The binder covers an edge strand of its target, a head decoration protein from an unclassified Anaerocolumna, together with the loop leading into that strand.

Target sequence: MAEVLFHKESEFTPDSLIVSTKIGLITKGAKLAPKQGILKRGSLIGKAADSLYYLTGTKVSDVPTGVTGVLTDDTDTGEATATDPVVTTQYITGDFNRDALYVHETVNLEDYEDELRKLGIFMQNTIN

Starting binder, 65 residues: SNIVTRVEFKEEGGRRYVFVYVTDEKTGVEFVYIWGVEDSMTDQQIKNRIQQAIVLLIKLLKESQ

Folding the sequences together gives this model.
């Protein structure tokens, strides 16, 4: 049996988020902080100073969380009483439909495009 | 550390995909490279891309530690 260790392996499902698999996708683990509710597949996430991952734009110690990748799966991080981080995965490179990407309501997705491109994450306009 | 590589071929929605896994067995850290195989790709082109992916993922894994 293939060894899939303690990092979560997400189901690969081609859908409206992934525009193309030609350039390839790379996934990496991410430990999401609790108390963020349900984060959707396609959410931009980043690592904050506490080494946990948050929806991009979320303020942690008054600093808006940046971007490291794209959340691979809908992930329930729990409500205000949740205490445990949730292990998930992020795409750290890939070719994505901009209409399927999400950020915290206090920031604008388009402001991250250049940073994403430097990471190898491309926001595309599809025929949607 | 003990780095393990694994290759998996999957079909989804009538398309073929290649998954290349690189895992550090000691820490359990894993990176996965995924791409869709075009009908025009030869077996040699597929093998070459798998090898390039392994090299890339090993580099990423080492840099993550």
């Amino acid at each position: 049996m293939a060894e899939v260790l303690f990092h979560k392996e997400s189901e690969f499902t081609p859908d409206s988020l992934i525009v193309s698999t030609k350039i390839g996708l790379i996934t990496k683990g991410a430990k999401l902080a609790p108390k963020q509710g349900i984060l959707k597949r396609g959410s931009l996430i980043g690592k904050a100073a506490d080494s946990l991952y948050y929806l991009t734009g979320t303020k942690v110690s008054d600093v808006p969380t940046g971007v490291t990748g794209v959340l691979t799966d809908d992930t329930d991080t729990g409500e205000a009483t949740a205490t445990d981080p949730v292990v998930t995965t992020q795409y750290i490179t890939g070719d994505f439909n901009r209409d399927a990407l999400y950020v915290h309501e206090t920031v604008n997705l388009e402001d991250y495009e250049d940073e994403l491109r430097k990471l190898g994450i491309f926001m595309q306009n599809t025929i949607n | 550390s003990n780095i393990v590589t694994r290759v998996e071929f999957k079909e989804e929605g009538g398309r073929r995909y290649v998954f290349v896994y690189v895992t550090d067995e000691k820490t359990g850290v894993e990176f996965v490279y995924i791409w869709g195989v075009e009908d025009s790709m030869t077996d040699q082109q597929i093998k070459n891309r798998i090898q390039q992916a392994i090299v890339l993922l090993i580099k990423l894994l080492k840099e993550s530690q």

The target's loop runs through T21 to G24 and its strand from L25 to G29, with I92 nearby. The binder lays its third strand along this edge and brings its helix alongside. All structures here are computed, and every verdict on binding is a prediction drawn from a modelled interface, not a measurement. Each mutant is compared with the parent, the best design so far. Edits always refer to the binder.

## Mutant 1: G36Y

Against the target, G36Y makes for a better predicted binder. G36, in the third strand, meets target T21 through backbone hydrogen bonds alone. Tyrosine loses the backbone-to-backbone bond but keeps another to T21 and packs against it, which probably explains the gain. The pose shifts, with binder R49 bonding to the T21 backbone and binder Y17 leaving T21. This mutant becomes the parent.

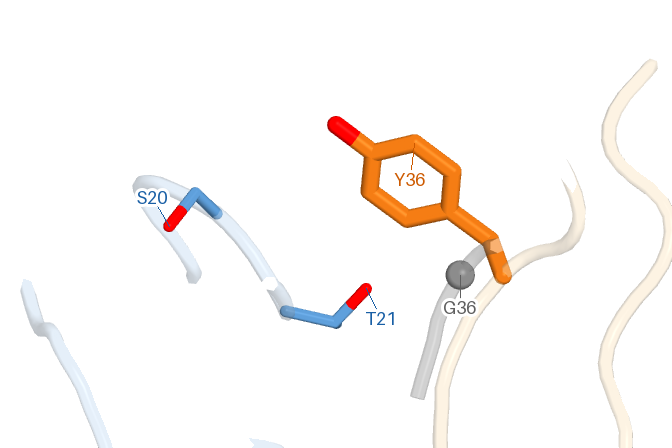
G36Y beside target S20 and T21, with the old side chain gray, the new one orange and target residues blue. Throughout, dashed lines are the polar contacts of just the one model drawn; the discussion ignores those that don't recur across predictions.

## Mutant 2: W35F and Q45D

In silico, W35F with Q45D should lower affinity. Either ring at strand position 35 only grazes target T21, and helix position 45 has no lasting target contact before or after. The contacts do not explain the loss, and the parent stays.

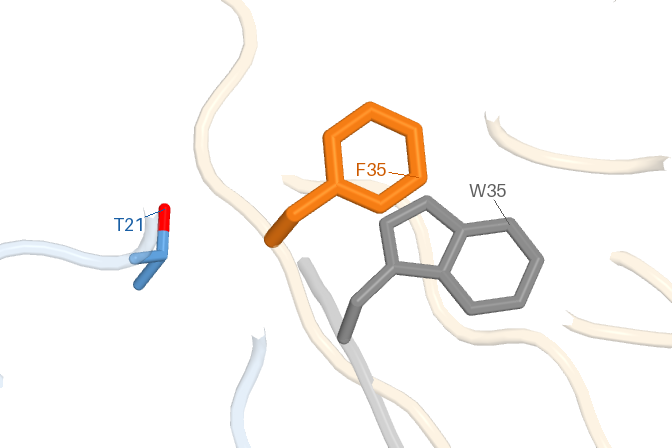
W35F near target T21.

## Mutant 3: F31L and Y36F

The F31L, Y36F variant shows essentially unchanged predicted binding. In the third strand, F31 rests on target K28 and I92, while leucine reaches only K28. The pose shifts, and binder L60 leaves target I26. F36 keeps both tyrosine contacts with T21, suggesting that the hydroxyl is dispensable. Neither edit is kept.

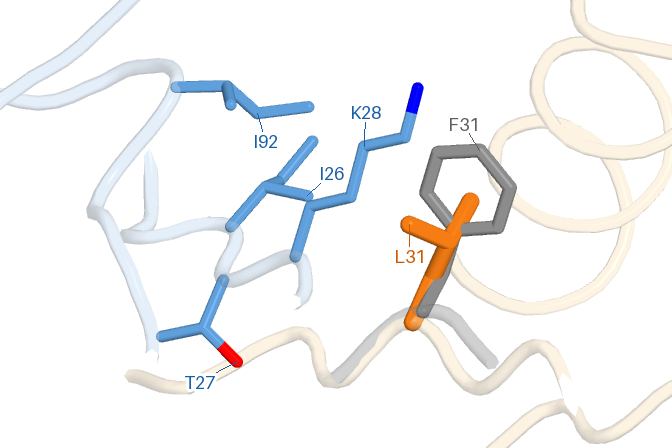
F31L with target I26, T27, K28 and I92.

## Mutant 4: L57V

With L57V introduced, predicted affinity falls. L57 extends from the helix to pack against target I26. Valine is also hydrophobic but apparently too short, and a new contact between binder W35 and target T21 does not make up the loss.

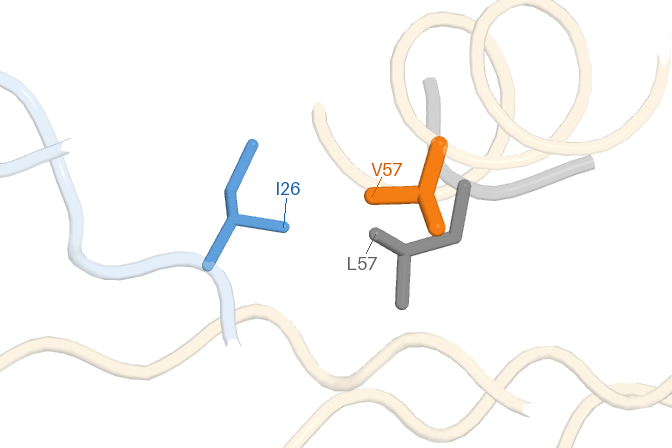
L57V opposite target I26.

## Mutant 5: Y36W and L57R

Together, Y36W and L57R make for a far worse predicted binder. The complex cannot be modelled reliably, so the new contacts are unknown. A bulkier ring might crowd target T21, and arginine brings charge to the greasy I26 contact, but their effects cannot be separated.

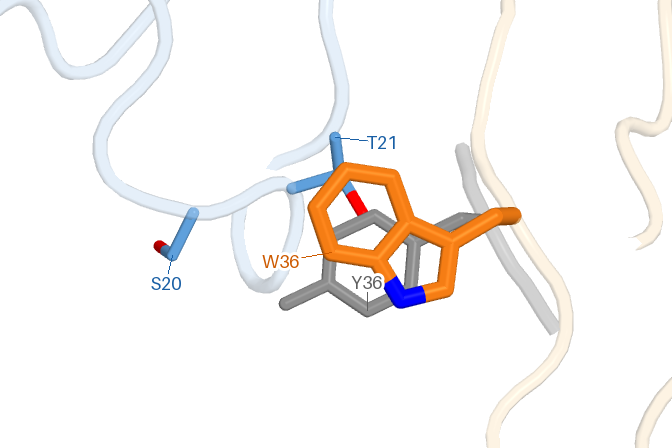
Y36W overlaid on the parent's pose, by target S20 and T21.

## Mutant 6: F31K and Y33G

In silico, F31K with Y33G should lower affinity sharply, and no dependable pose emerges. The pair strips two rings from the third strand: F31, which covers target K28 and I92, and Y33, which covers G24 and I26. Lysine may also repel K28, and glycine tends to destabilize strands.

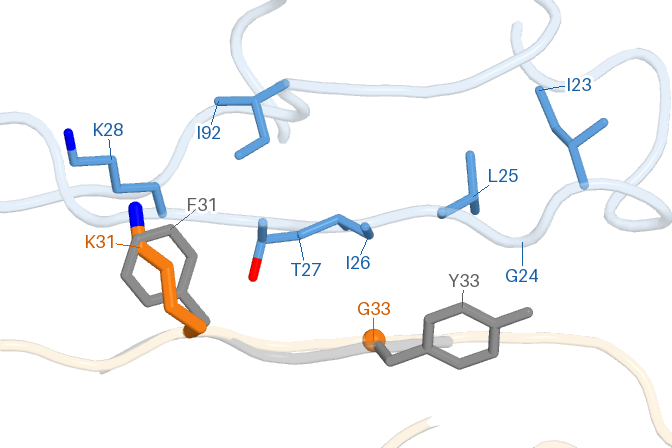
Y33G and F31K overlaid on the parent's pose, along target I23 to K28 and I92.

## Mutant 7: V32F and Y33R

The V32F, Y33R variant shows greatly reduced predicted binding, with its placement uncertain. V32 pairs with target T27 through the backbone, which phenylalanine could in principle do too. Losing the Y33 ring over G24 and I26 is a plausible cause, though crowding at position 32 remains possible.

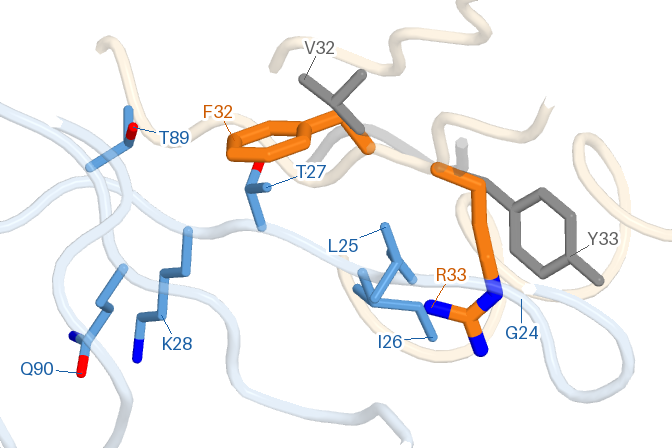
V32F and Y33R overlaid on the parent's pose, near target G24 to K28.

## Mutant 8: E30K and L56Y

With E30K and L56Y introduced, predicted affinity falls steeply. Strand position 30 only brushes target T27 and K28 in either form, and helix position 56 packs against I26 as leucine or tyrosine. Repulsion from K28 or an oversized ring could contribute, but the contacts leave so large a drop unexplained.

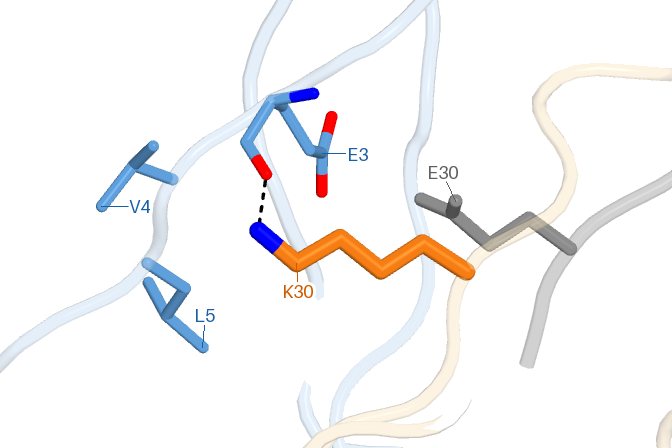
E30K with target E3, V4 and L5.

## Mutant 9: F31L and V32A

Against the target, F31L with V32A makes for a binder predicted to match the parent. L31 again keeps target K28 and loses I92. Alanine preserves the bond to T27, as expected for a main-chain interaction. The parent is retained.

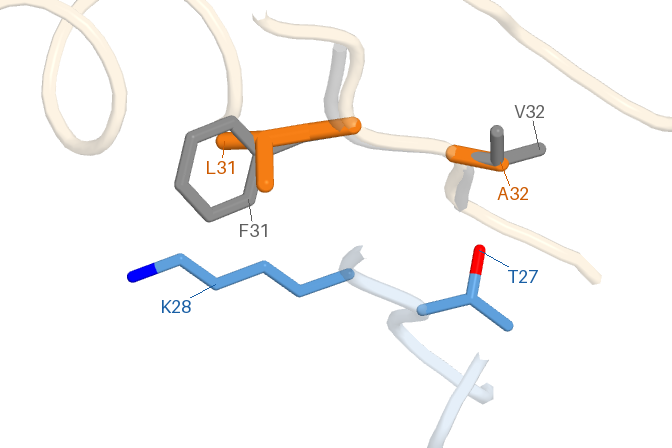
F31L and V32A near target T27 and K28, with the parent overlaid on the new pose.

## Mutant 10: R49E

In silico, R49E should lower affinity drastically, leaving no trustworthy pose. From the helix, R49 donates hydrogen bonds to the backbone of target T21 and K22. Glutamate is shorter and cannot donate to carbonyl oxygens, so the binder probably loses an anchor on the loop.

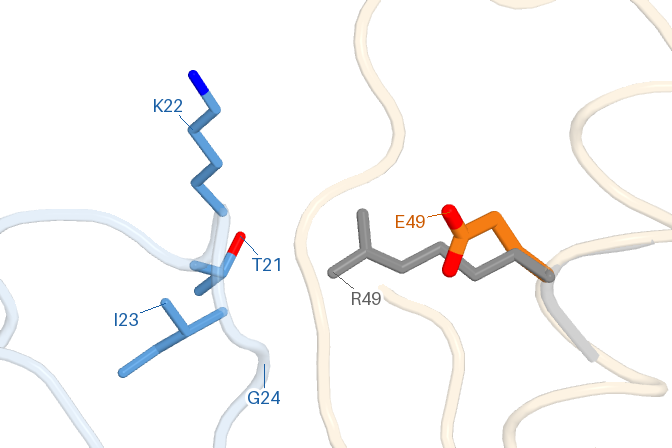
R49E overlaid on the parent's pose, facing target T21 to G24.

## Mutant 11: G13E and Y33M

The G13E, Y33M variant shows much weaker predicted binding and cannot be placed with confidence. G13 lies in a binder loop with no lasting target contact. Flexible methionine may cover target G24 and I26 less well than the flat Y33 ring, although losing the loop glycine could also strain the fold.

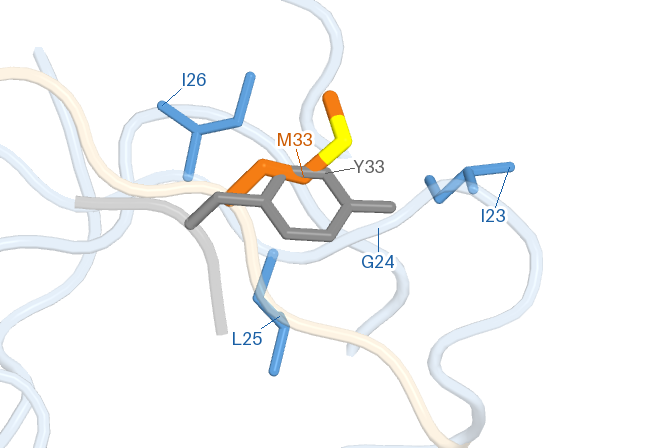
Y33M beside target I23, G24, L25 and I26.

## Mutant 12: E30A and V32A

With E30A and V32A introduced, predicted affinity holds about steady. A30 skims target T27, K28 and G29 as glutamate does, and A32 keeps the backbone bond to T27. Neither original side chain seems essential, but the parent stands.

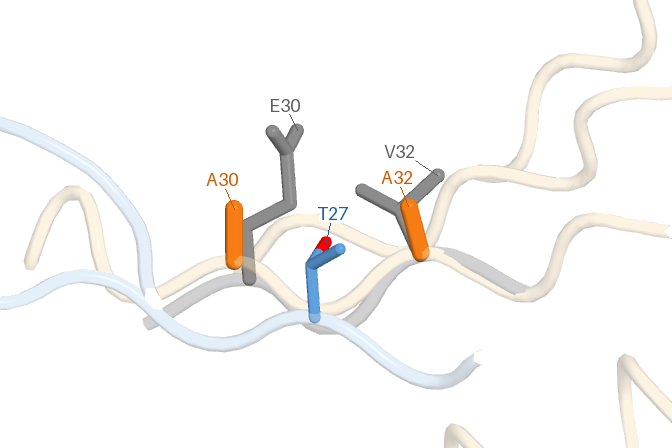
V32A and E30A near target T27.

## Mutant 13: Y36M and L57N

Y36M with L57N makes for a much poorer binder in the model, with no reliable pose. Methionine removes the ring on target T21, and asparagine offers I26 a polar amide. The second change fits the earlier sensitivity of position 57, but either could contribute.

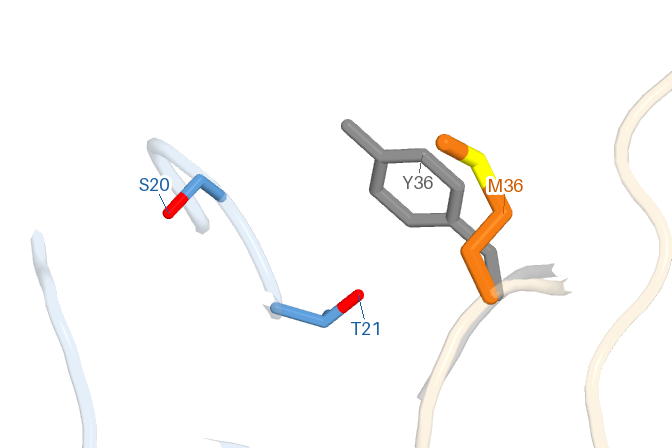
Y36M overlaid on the parent's pose, next to target S20 and T21.

## Mutant 14: F31Y and L57D

In silico, F31Y with L57D should greatly lower affinity, and the binding geometry is unresolved. Tyrosine adds only a hydroxyl to the ring on target K28 and I92. Aspartate is the likelier culprit, since burying its charge against I26 would be costly.

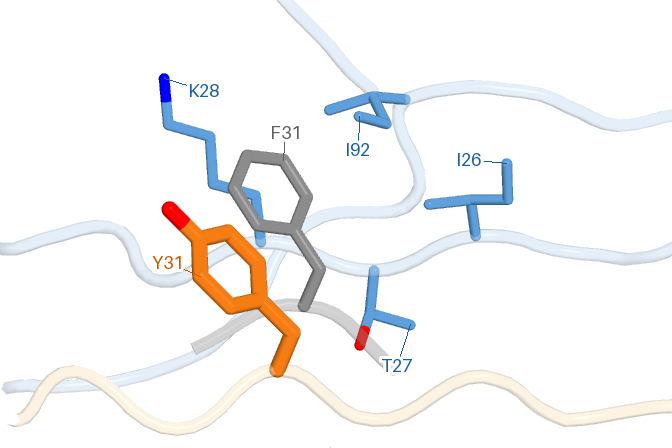
F31Y overlaid on the parent's pose, with target I26, T27, K28 and I92.

## Mutant 15: L56K and S64E

The L56K, S64E variant shows improved predicted binding, with a shifted pose. K56 still packs against target I26, presumably through its hydrocarbon stem. Near the end of the helix, S64 has no steady partner, whereas glutamate forms a salt bridge with target K28. That bridge is a plausible source of the gain, though neither edit is tested alone. Both enter the new parent.

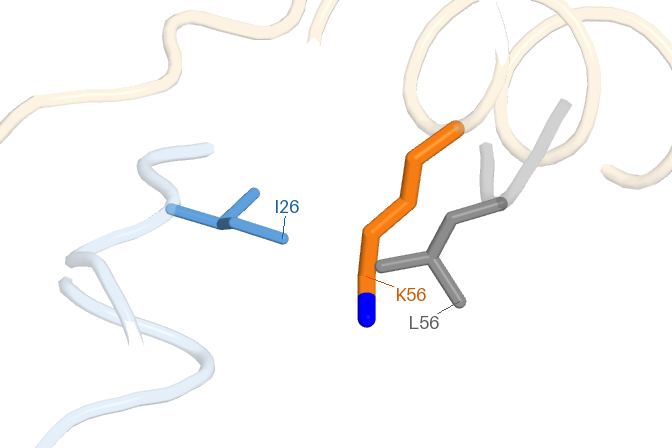
L56K against target I26.

## Mutant 16: L57K

With L57K introduced, predicted affinity plunges, and no convincing pose remains. Positions 56 and 57 both touch target I26 in the parent, yet only 56 tolerates lysine. Position 57 is probably more enclosed, leaving the charge no route to water.

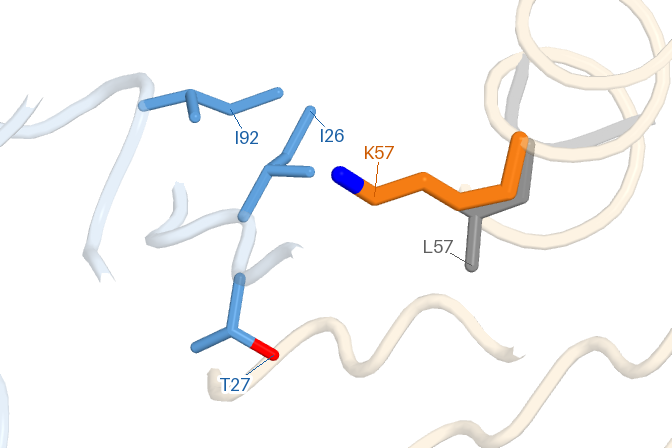
L57K overlaid on the parent's pose, near target I26, T27 and I92.

## Mutant 17: Y36R

Against the target, Y36R makes for a worse predicted binder. Arginine keeps the backbone bond to target T21 but loses the packing that Y36 makes with S20 and T21 in this parent. The pose shifts, and binder R49 loses its bond to T21. The ring may therefore both cover the loop and help position R49.

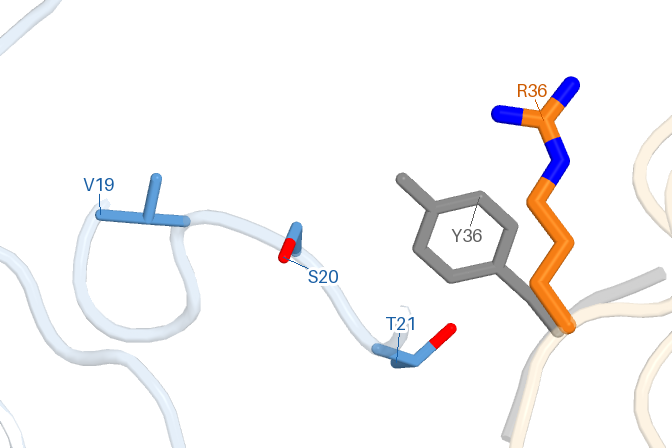
Y36R beside target V19, S20 and T21.

## Mutant 18: E12A

In silico, E12A should not appreciably alter affinity. E12, in the first strand, hardly reaches target F6. In a shifted pose, alanine packs against target P14 and binder Y17 against target F12. These peripheral contacts bring no clear benefit, and the edit is dropped.

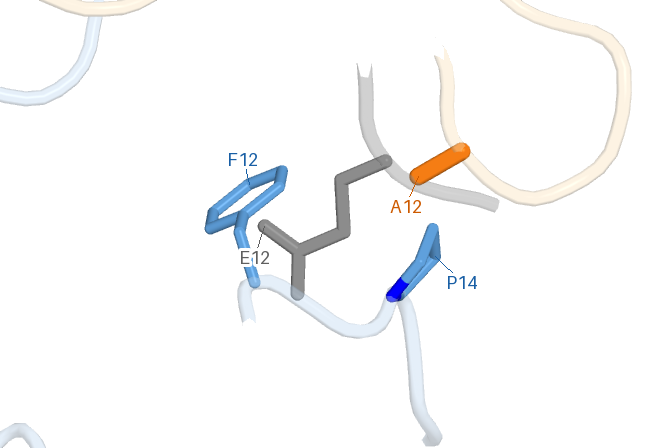
E12A with target F12 and P14.

## Mutant 19: Y17M and Q45D

The Y17M, Q45D variant shows improved predicted binding. Neither position 17, in the second strand, nor position 45, in the helix, holds a steady target contact before or after, so the contacts offer no explanation. Q45D also appears in the weaker mutant 2, and its own effect is unknown. Both edits are kept.

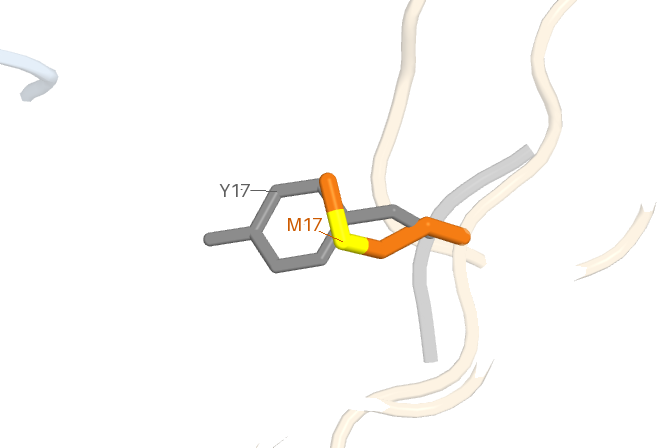
Y17M, with no target residue close enough to be drawn.

## What the target asks of a binder

The best design combines G36Y, L56K, S64E, Y17M and Q45D. It is predicted to bind far better than the starting design, with a confidently modelled interface.

Final binder: SNIVTRVEFKEEGGRRMVFVYVTDEKTGVEFVYIWYVEDSMTDQDIKNRIQQAIVKLIKLLKEEQ

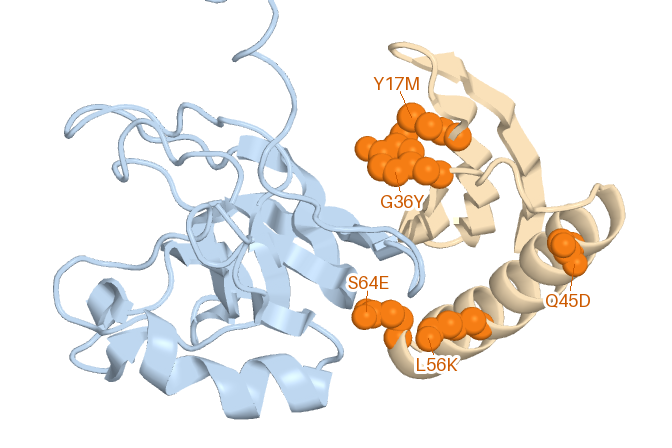
The final complex, with the target pale blue, the binder pale orange and side chains that differ from the start as orange spheres.

The predictions favor a strand that pairs with the target's edge, with binder positions 32 and 34 bonding to the backbone of target T27 and L25. At the target's loop, they favor an aromatic ring at 36, tyrosine or phenylalanine, on T21, and arginine at 49 to bond with the T21 and K22 backbone.

Target I26 is the hydrophobic center, covered by binder Y33, K56, L57 and L60. Leucine is preferred at 57 and tyrosine at 33, although 33 is only ever changed alongside another position. Target K28 is met by phenylalanine or leucine at 31 and by glutamate at 64. Positions 30 and 32 accept alanine.

The predictions argue against shorter, polar or charged side chains at 57, an acid at 49, arginine at 36, loss of the ring at 33, and the pairing of lysine at 30 with tyrosine at 56.